# Designing a helical minibinder against a Cupriavidus SmpA/OmlA lipoprotein

The starting design is a 72-residue, three-helix minibinder modelled against a lipoprotein SmpA/OmlA domain-containing protein from Cupriavidus. Everything said here about structures and binding comes from computation, with nothing measured.

Target sequence: MIVLASVVLPACSLLEPTPPPPPAPKRPALAVSMSKQQVIRIKGHPDSRIGEAGLECFQYTSPATAPLGSGALSVYFDSAGRVITFDARACSAEALRRYAGVE

Starting binder sequence: QSQQQREMNEQEYRDFRRQLRRLLREYRRRAGARGGAAASEEELEEDVDEMAALSRANPELRRRLEERIRRQ

Structure prediction before any mutation:
């Protein structure tokens, strides 16, 4: 004869509301001096990119730039692969030459 | 060189972000996009974060966004 010490344990969690889950961590925003890998981690791989005068520019489709009359975001990198600046339009070889000091 | 060297203080930045969010929400509404509320709101906040960061890095973009906000 086995005595079952049946205790009503699981019923204590009946309808107790669970606390809401903590909010997901926010992704870091794009910033000057970020590396290409950091930019890719935030925005993904660029839709296209150009290289000029030893520098590189990543281009993204970005609906966020629509108020500026565009749908593009360009991210310009220096020779060390760090973000110099951004623009609300397609990558420009002329801008790359300017940042490189060629023009 | 009308590069503005004055950084926004915390209150100005919060106000700017609030105005930017309203602007971006308006443009999304004009586009007729009606995604799920939770996903749409998260996507909007990412766009606000992006544009606010770009504005800190690029004073010309900041001025252009401020002009668009003012024309609302």
């Amino acid at each position: 004869m086995i005595v079952l010490a049946s205790v009503v344990l699981p019923a204590c969690s009946l309808l107790e509301p669970t606390p809401p889950p903590p909010p997901a961590p926010k992704r870091p925003a794009l910033a000057v001096s970020m590396s290409k890998q950091q930019v890719i981690r935030i925005k993904g791989h660029p839709d296209s990119r150009i290289g000029e005068a030893g520098l590189e520019c990543f281009q993204y489709t970005s609906p966020a730039t629509a108020p500026l009359g565009s749908g593009a975001l360009s991210v310009y990198f220096d020779s060390a692969g760090r973000v110099i600046t951004f623009d609300a339009r397609a990558c420009s070889a002329e801008a790359l030459r300017r940042y490189a000091g060629v023009e | 060189q009308s590069q503005q060297q004055r950084e926004m203080n915390e209150q100005e930045y919060r106000d700017f972000r609030r105005q930017l969010r309203r602007l971006l929400r308006e443009y999304r509404r004009r586009a007729g996009a009606r995604g799920g509320a939770a996903a749409s709101e998260e996507e909007l906040e990412e766009d606000v974060d992006e544009m606010a960061a770009l504005s800190r890095a690029n004073p010309e973009l900041r001025r252009r966004l401020e002009e668009r906000i003012r024309r609302q």

The binder's first helix rests on the target's Ala64, Ala66 and Pro67. Its second runs across target Ala64, Thr65, Leu73 and Phe86, with salt bridges from binder Glu46 and Glu50 to target Arg27 and Lys43, respectively. Binder Asn58, in the following loop, hydrogen-bonds to the backbone of target Phe86, and the third helix meets target Pro67, Leu68 and Asp87. This design is the first lead, and each round is compared with the current lead.

## Round 1: D49L/E50L/R64F

D49L/E50L/R64F is predicted to weaken binding greatly, and the starting design stays. Binder Asp49 only grazes target Ala29, but Glu50 pairs with target Lys43 and Arg64 hydrogen-bonds to the backbone of target Leu68. Hydrophobic side chains cannot make those polar links, a plausible cause, although the variant has no reliable pose to inspect.

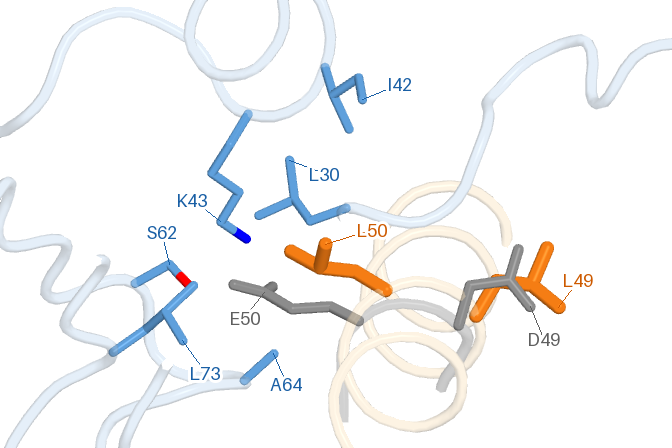
Binder substitutions E50L and D49L near target Lys43, Ser62 and Ala64, with old side chains gray, new ones orange and target residues blue. The close-ups each come from a single predicted structure, whose polar contacts are dashed; a bond that most other predictions lack is treated as absent in the text.

## Round 2: L54M/L61I

L54M/L61I ranks better and becomes the current lead. In the second helix, Met54 keeps leucine's contacts with target Leu73 and Phe86 and also reaches Thr65, Asp87 and Ala88. In the third, Ile61 adds target Leu68 and Ala88 to its contact with Asp87. Flexible methionine and compact isoleucine may fill this patch more completely, though their contributions cannot be separated.

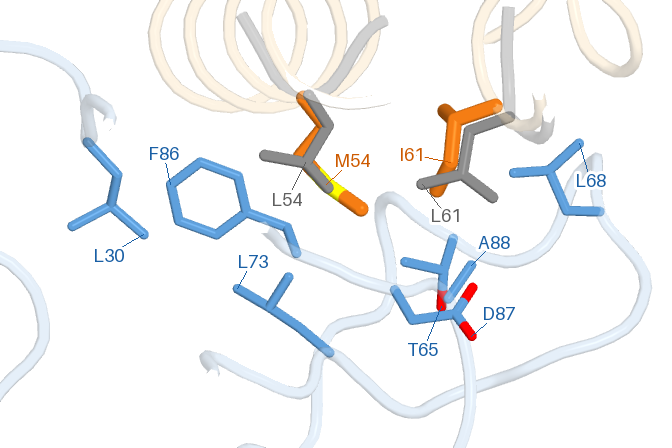
L54M and L61I among target Thr65, Leu68, Leu73, Phe86, Asp87 and Ala88.

## Round 3: N58G/L65A

N58G/L65A is expected to be a much weaker binder and is dropped. Gly58 lacks the amide that bonds to the backbone of target Phe86, and Ala65 hardly reaches target Leu68, which the leucine covers. The binder also shifts position, suggesting that one or both side chains help seat it.

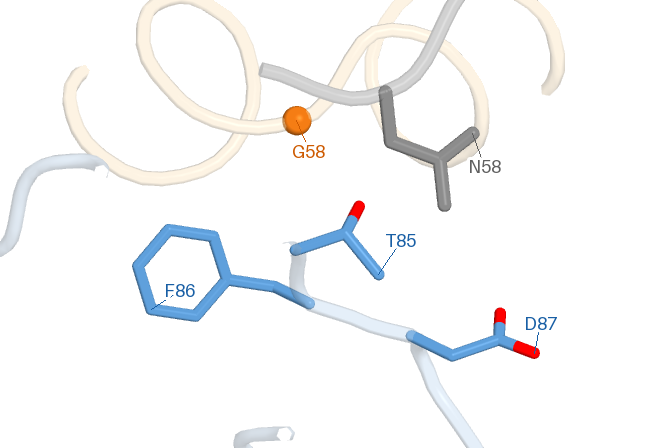
N58G beside target Thr85, Phe86 and Asp87.

## Round 4: Y27H/D49Y

Y27H/D49Y is predicted to bind worse, so the lead is unchanged. His27, in the first helix, still touches target Ala66 and Pro67, but with a smaller, more polar ring. Tyr49 trades the aspartate's salt bridge with target Lys26 for contact with target Pro25. Binder Glu42 picks up Lys26, apparently without making up for the losses.

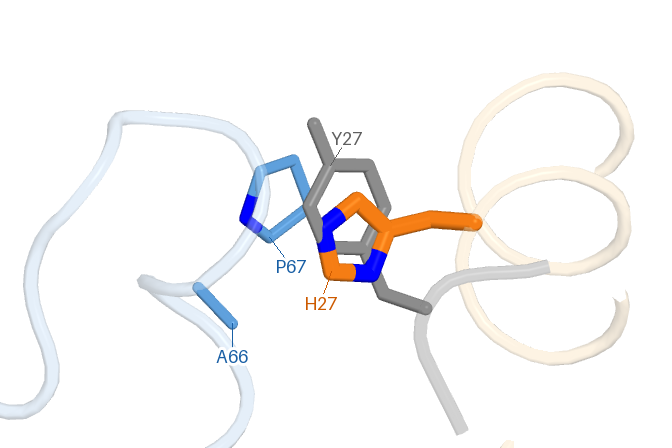
Y27H next to target Ala66 and Pro67.

## Round 5: M51I/N58E

M51I/N58E ranks worse and is set aside. Met51, in the second helix, spans target Ala64, Thr65 and Leu68, whereas isoleucine touches only Ala64, perhaps because it branches so close to the backbone. Glu58 hydrogen-bonds to target Thr85 in place of asparagine's bond to the Phe86 backbone. Either change could be responsible.

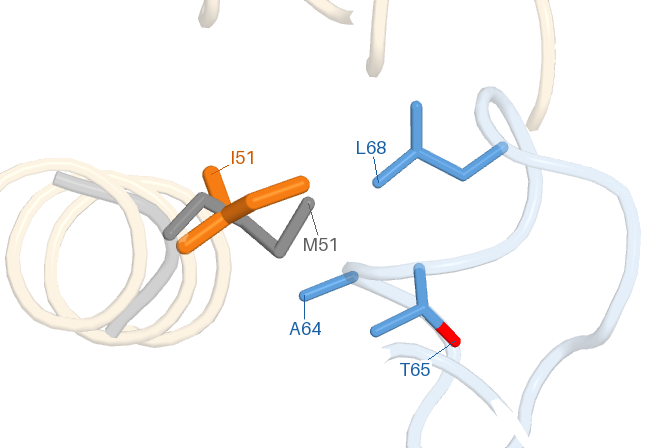
M51I near target Ala64, Thr65 and Leu68.

## Round 6: E50I/M51D/R64Q

E50I/M51D/R64Q is predicted to be severely damaging and is discarded. No trustworthy pose emerges, so any explanation rests on the lead. Ile50 cannot pair with target Lys43, Asp51 would put a charge on the largely nonpolar patch around target Ala64, and Gln64 has less reach than arginine toward target Leu68.

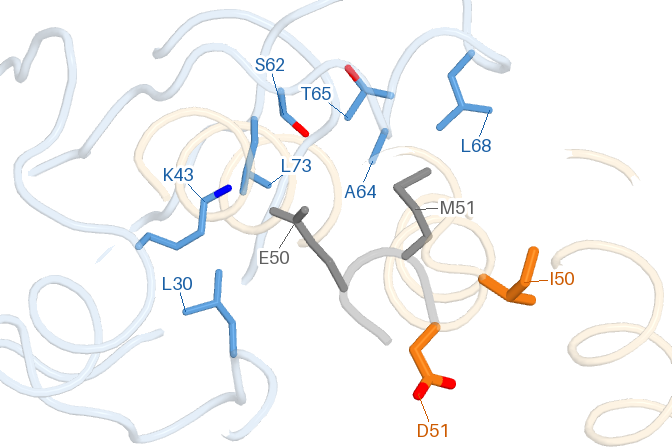
M51D and E50I, laid onto the earlier design's pose, near target Lys43, Ala64, Thr65 and Leu68.

## Round 7: N58Y/I61F

With N58Y/I61F, predicted binding weakens sharply and the lead stands. Tyr58 lies against target Thr85 and Phe86 without asparagine's backbone hydrogen bond. Phe61 gains target Phe86 but leaves Leu68. Binder Met54 loses target Ala88 and binder Ala57 loses Phe86, so the rings may crowd their neighbors, despite a new salt bridge from binder Arg64 to target Asp87.

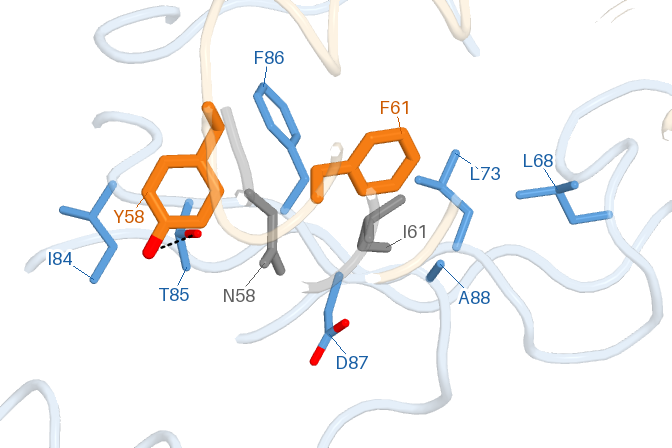
I61F and N58Y by target Leu68, Thr85, Phe86, Asp87 and Ala88.

## Round 8: L23F/R28F/R68A

L23F/R28F/R68A is predicted to strengthen binding, and all three substitutions carry forward. In the first helix, Phe23 takes over leucine's contact with target Pro67, while Phe28 reaches target Pro63 where arginine has no steady partner. Aromatic rings often stack well on proline, which may explain the gain. Ala68 gives up arginine's hydrogen bond to the target Pro67 backbone, so that bond appears dispensable here.

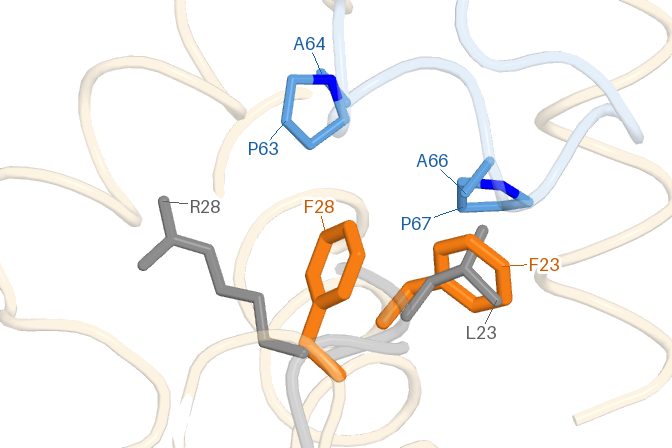
L23F and R28F alongside target Pro63, Ala64, Ala66 and Pro67.

## Round 9: E42V/M51L

E42V/M51L is expected to be a stronger binder and takes over as the current lead. Val42, in the second helix, leans on target Lys26, where the lead's glutamate makes no steady contact. Binder Glu46 now lies against target Lys26 and Arg27 and hydrogen-bonds to the Arg27 backbone. Leu51 keeps target Ala64 and Thr65 but releases Leu68. A closer fit to the lysine's loop may help, but neither substitution is tested alone.

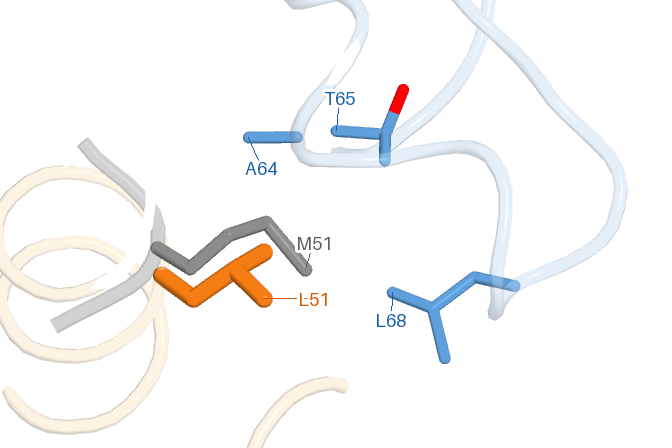
M51L beside target Ala64, Thr65 and Leu68.

## Round 10: F28Y/E50S/R64D

F28Y/E50S/R64D ranks worse and is not kept. Tyr28 gains a hydrogen bond to the backbone of target Pro63, which Phe28 only brushes in the current lead. However, Ser50 loses glutamate's links to target Lys43, Ser62 and Ala64. Asp64 removes a like-charge encounter with target Arg89 but also loses the hydrogen bond to target Leu68. These losses probably outweigh the gains.

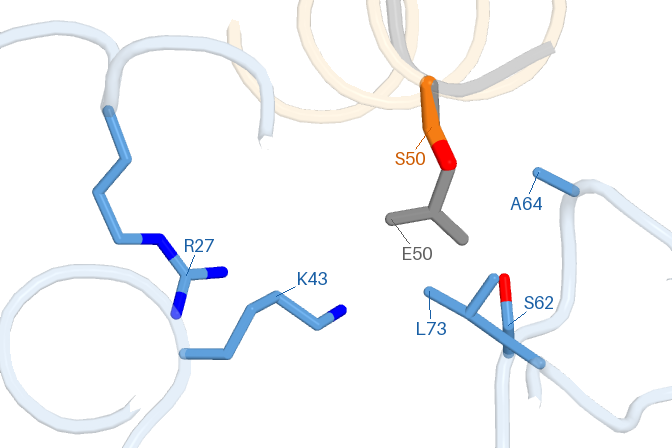
E50S near target Lys43, Ser62 and Ala64.

## Round 11: F28S/E50T/L65E

F28S/E50T/L65E is predicted to bind far worse, leaving the lead in place. Ser28 has no steady target contact, and Thr50 keeps target Ala64 but neither Lys43 nor Ser62. Glu65 still touches target Leu68, now setting a charged residue against a hydrophobic one. Every replacement of binder Glu50 so far accompanies a decline, suggesting that its length and charge matter.

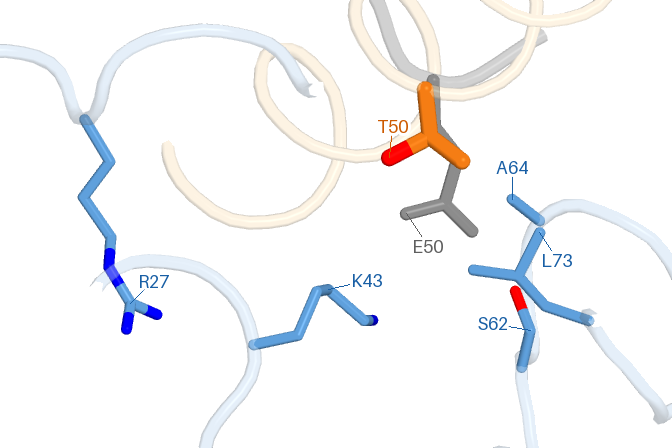
E50T with target Lys43, Ser62 and Ala64.

## Round 12: Y27R/L65I

Y27R/L65I is predicted to weaken binding and is passed over. In the lead, binder Tyr27 covers target Ala66 and Pro67 and hydrogen-bonds to the Ala66 backbone; arginine retains only Pro67. Ile65 meets target Leu68 as leucine does, making the tyrosine's loss the likelier cause.

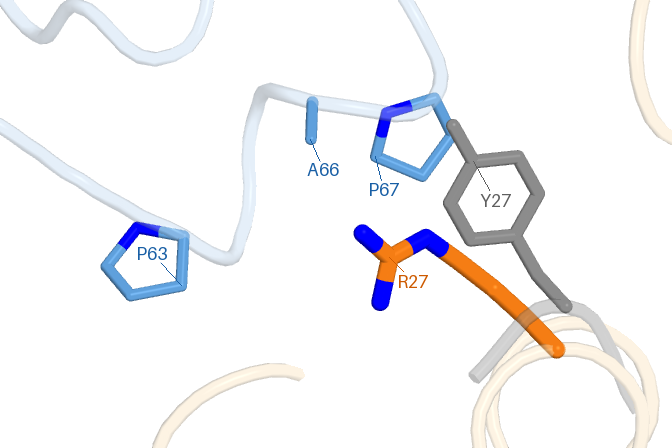
Y27R beside target Pro63, Ala66 and Pro67.

## Round 13: F23P/E46R

F23P/E46R is expected to be a weaker binder, so the current lead remains. Pro23 loses the contact with target Pro67 and may distort the first helix. Arg46 scarcely touches target Arg27, giving up glutamate's packing and backbone hydrogen bond, and binder Asp49 loses its salt bridge to target Lys26. This basic loop plausibly repels an added positive charge.

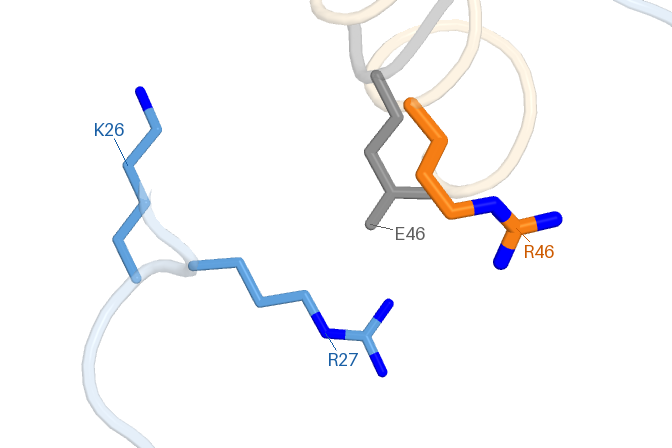
E46R near target Lys26 and Arg27.

## Round 14: E45V/E46A/M54F

E45V/E46A/M54F ranks far worse and goes no further. Val45 forfeits only a faint contact with target Lys26, but Ala46 loses glutamate's hold on target Lys26 and Arg27. Phe54 keeps target Leu73 and Phe86 and gains Leu30, while losing Thr65, Asp87 and Ala88. A rigid ring may be unable to follow the surface as methionine does.

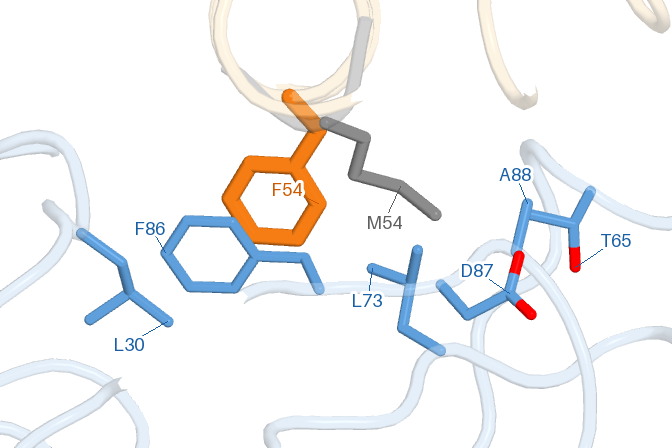
M54F among target Leu30, Thr65, Leu73, Phe86, Asp87 and Ala88.

## Round 15: M54R/I61P

M54R/I61P is predicted to be highly damaging, and the lead holds. The variant's placement is too uncertain to read contacts from. Arg54 would bring a charge to target Leu73 and Phe86, while Pro61 could disturb the third helix where isoleucine meets target Leu68 and Ala88.

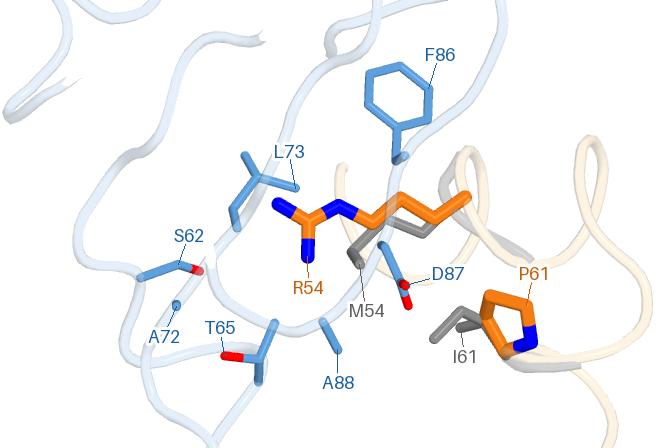
M54R and I61P, laid onto the earlier design's pose, near target Thr65, Leu73, Phe86 and Ala88.

## Round 16: Y27I/M54W/I61H

Y27I/M54W/I61H is predicted to bind much worse and is not adopted. Without a dependable pose, the reasons are inferred. Ile27 cannot make tyrosine's hydrogen bond to target Ala66, Trp54 may be too bulky for methionine's place, and His61 brings a polar ring to target Leu68 and Ala88.

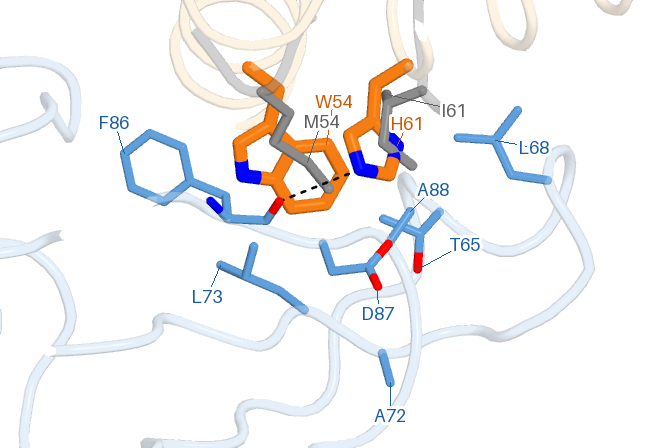
M54W and I61H near target Thr65, Leu68, Leu73, Phe86 and Ala88.

## The overall best design

The round 9 design is the best overall, carrying L23F/R28F/E42V/M51L/L54M/L61I/R68A. It ranks far better than the start, and its interface is predicted with confidence.

Its sequence: QSQQQREMNEQEYRDFRRQLRRFLREYFRRAGARGGAAASEVELEEDVDELAAMSRANPEIRRRLEEAIRRQ

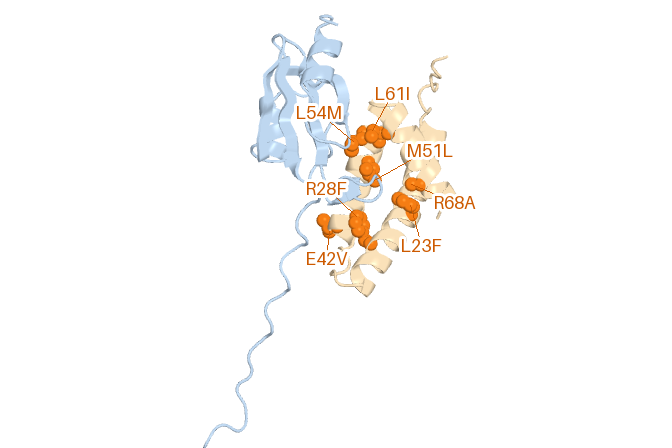
The whole final complex, with the target pale blue, the binder pale orange and side chains that differ from the start as orange spheres.

## What this target wants from a binder

Because substitutions always come in groups, preferences at single positions are inferences. At the center, the predictions favor nonpolar, nonaromatic binder side chains: Leu51 on target Ala64 and Thr65, flexible Met54 across target Leu73 and Phe86 to Ala88, and Ile61 and Leu65 on target Leu68. Aromatic rings are favored in the first helix, with Phe23 and Tyr27 on target Pro67 and, less certainly, Phe28 near target Pro63.

Around this core, the predictions favor acidic Glu46, Asp49 and Glu50 facing the target's basic Arg27, Lys26 and Lys43, with Val42 alongside Lys26. They also favor keeping the hydrogen bonds from binder Tyr27, Asn58 and Arg64 to the backbones of target Ala66, Phe86 and Leu68, respectively.

The changes to avoid, by the same predictions, are rings at binder positions 54, 58 and 61, charges at 51, 54 and 65, prolines in the contacting helices, and any loss of the acidic side chains at 46 and 50.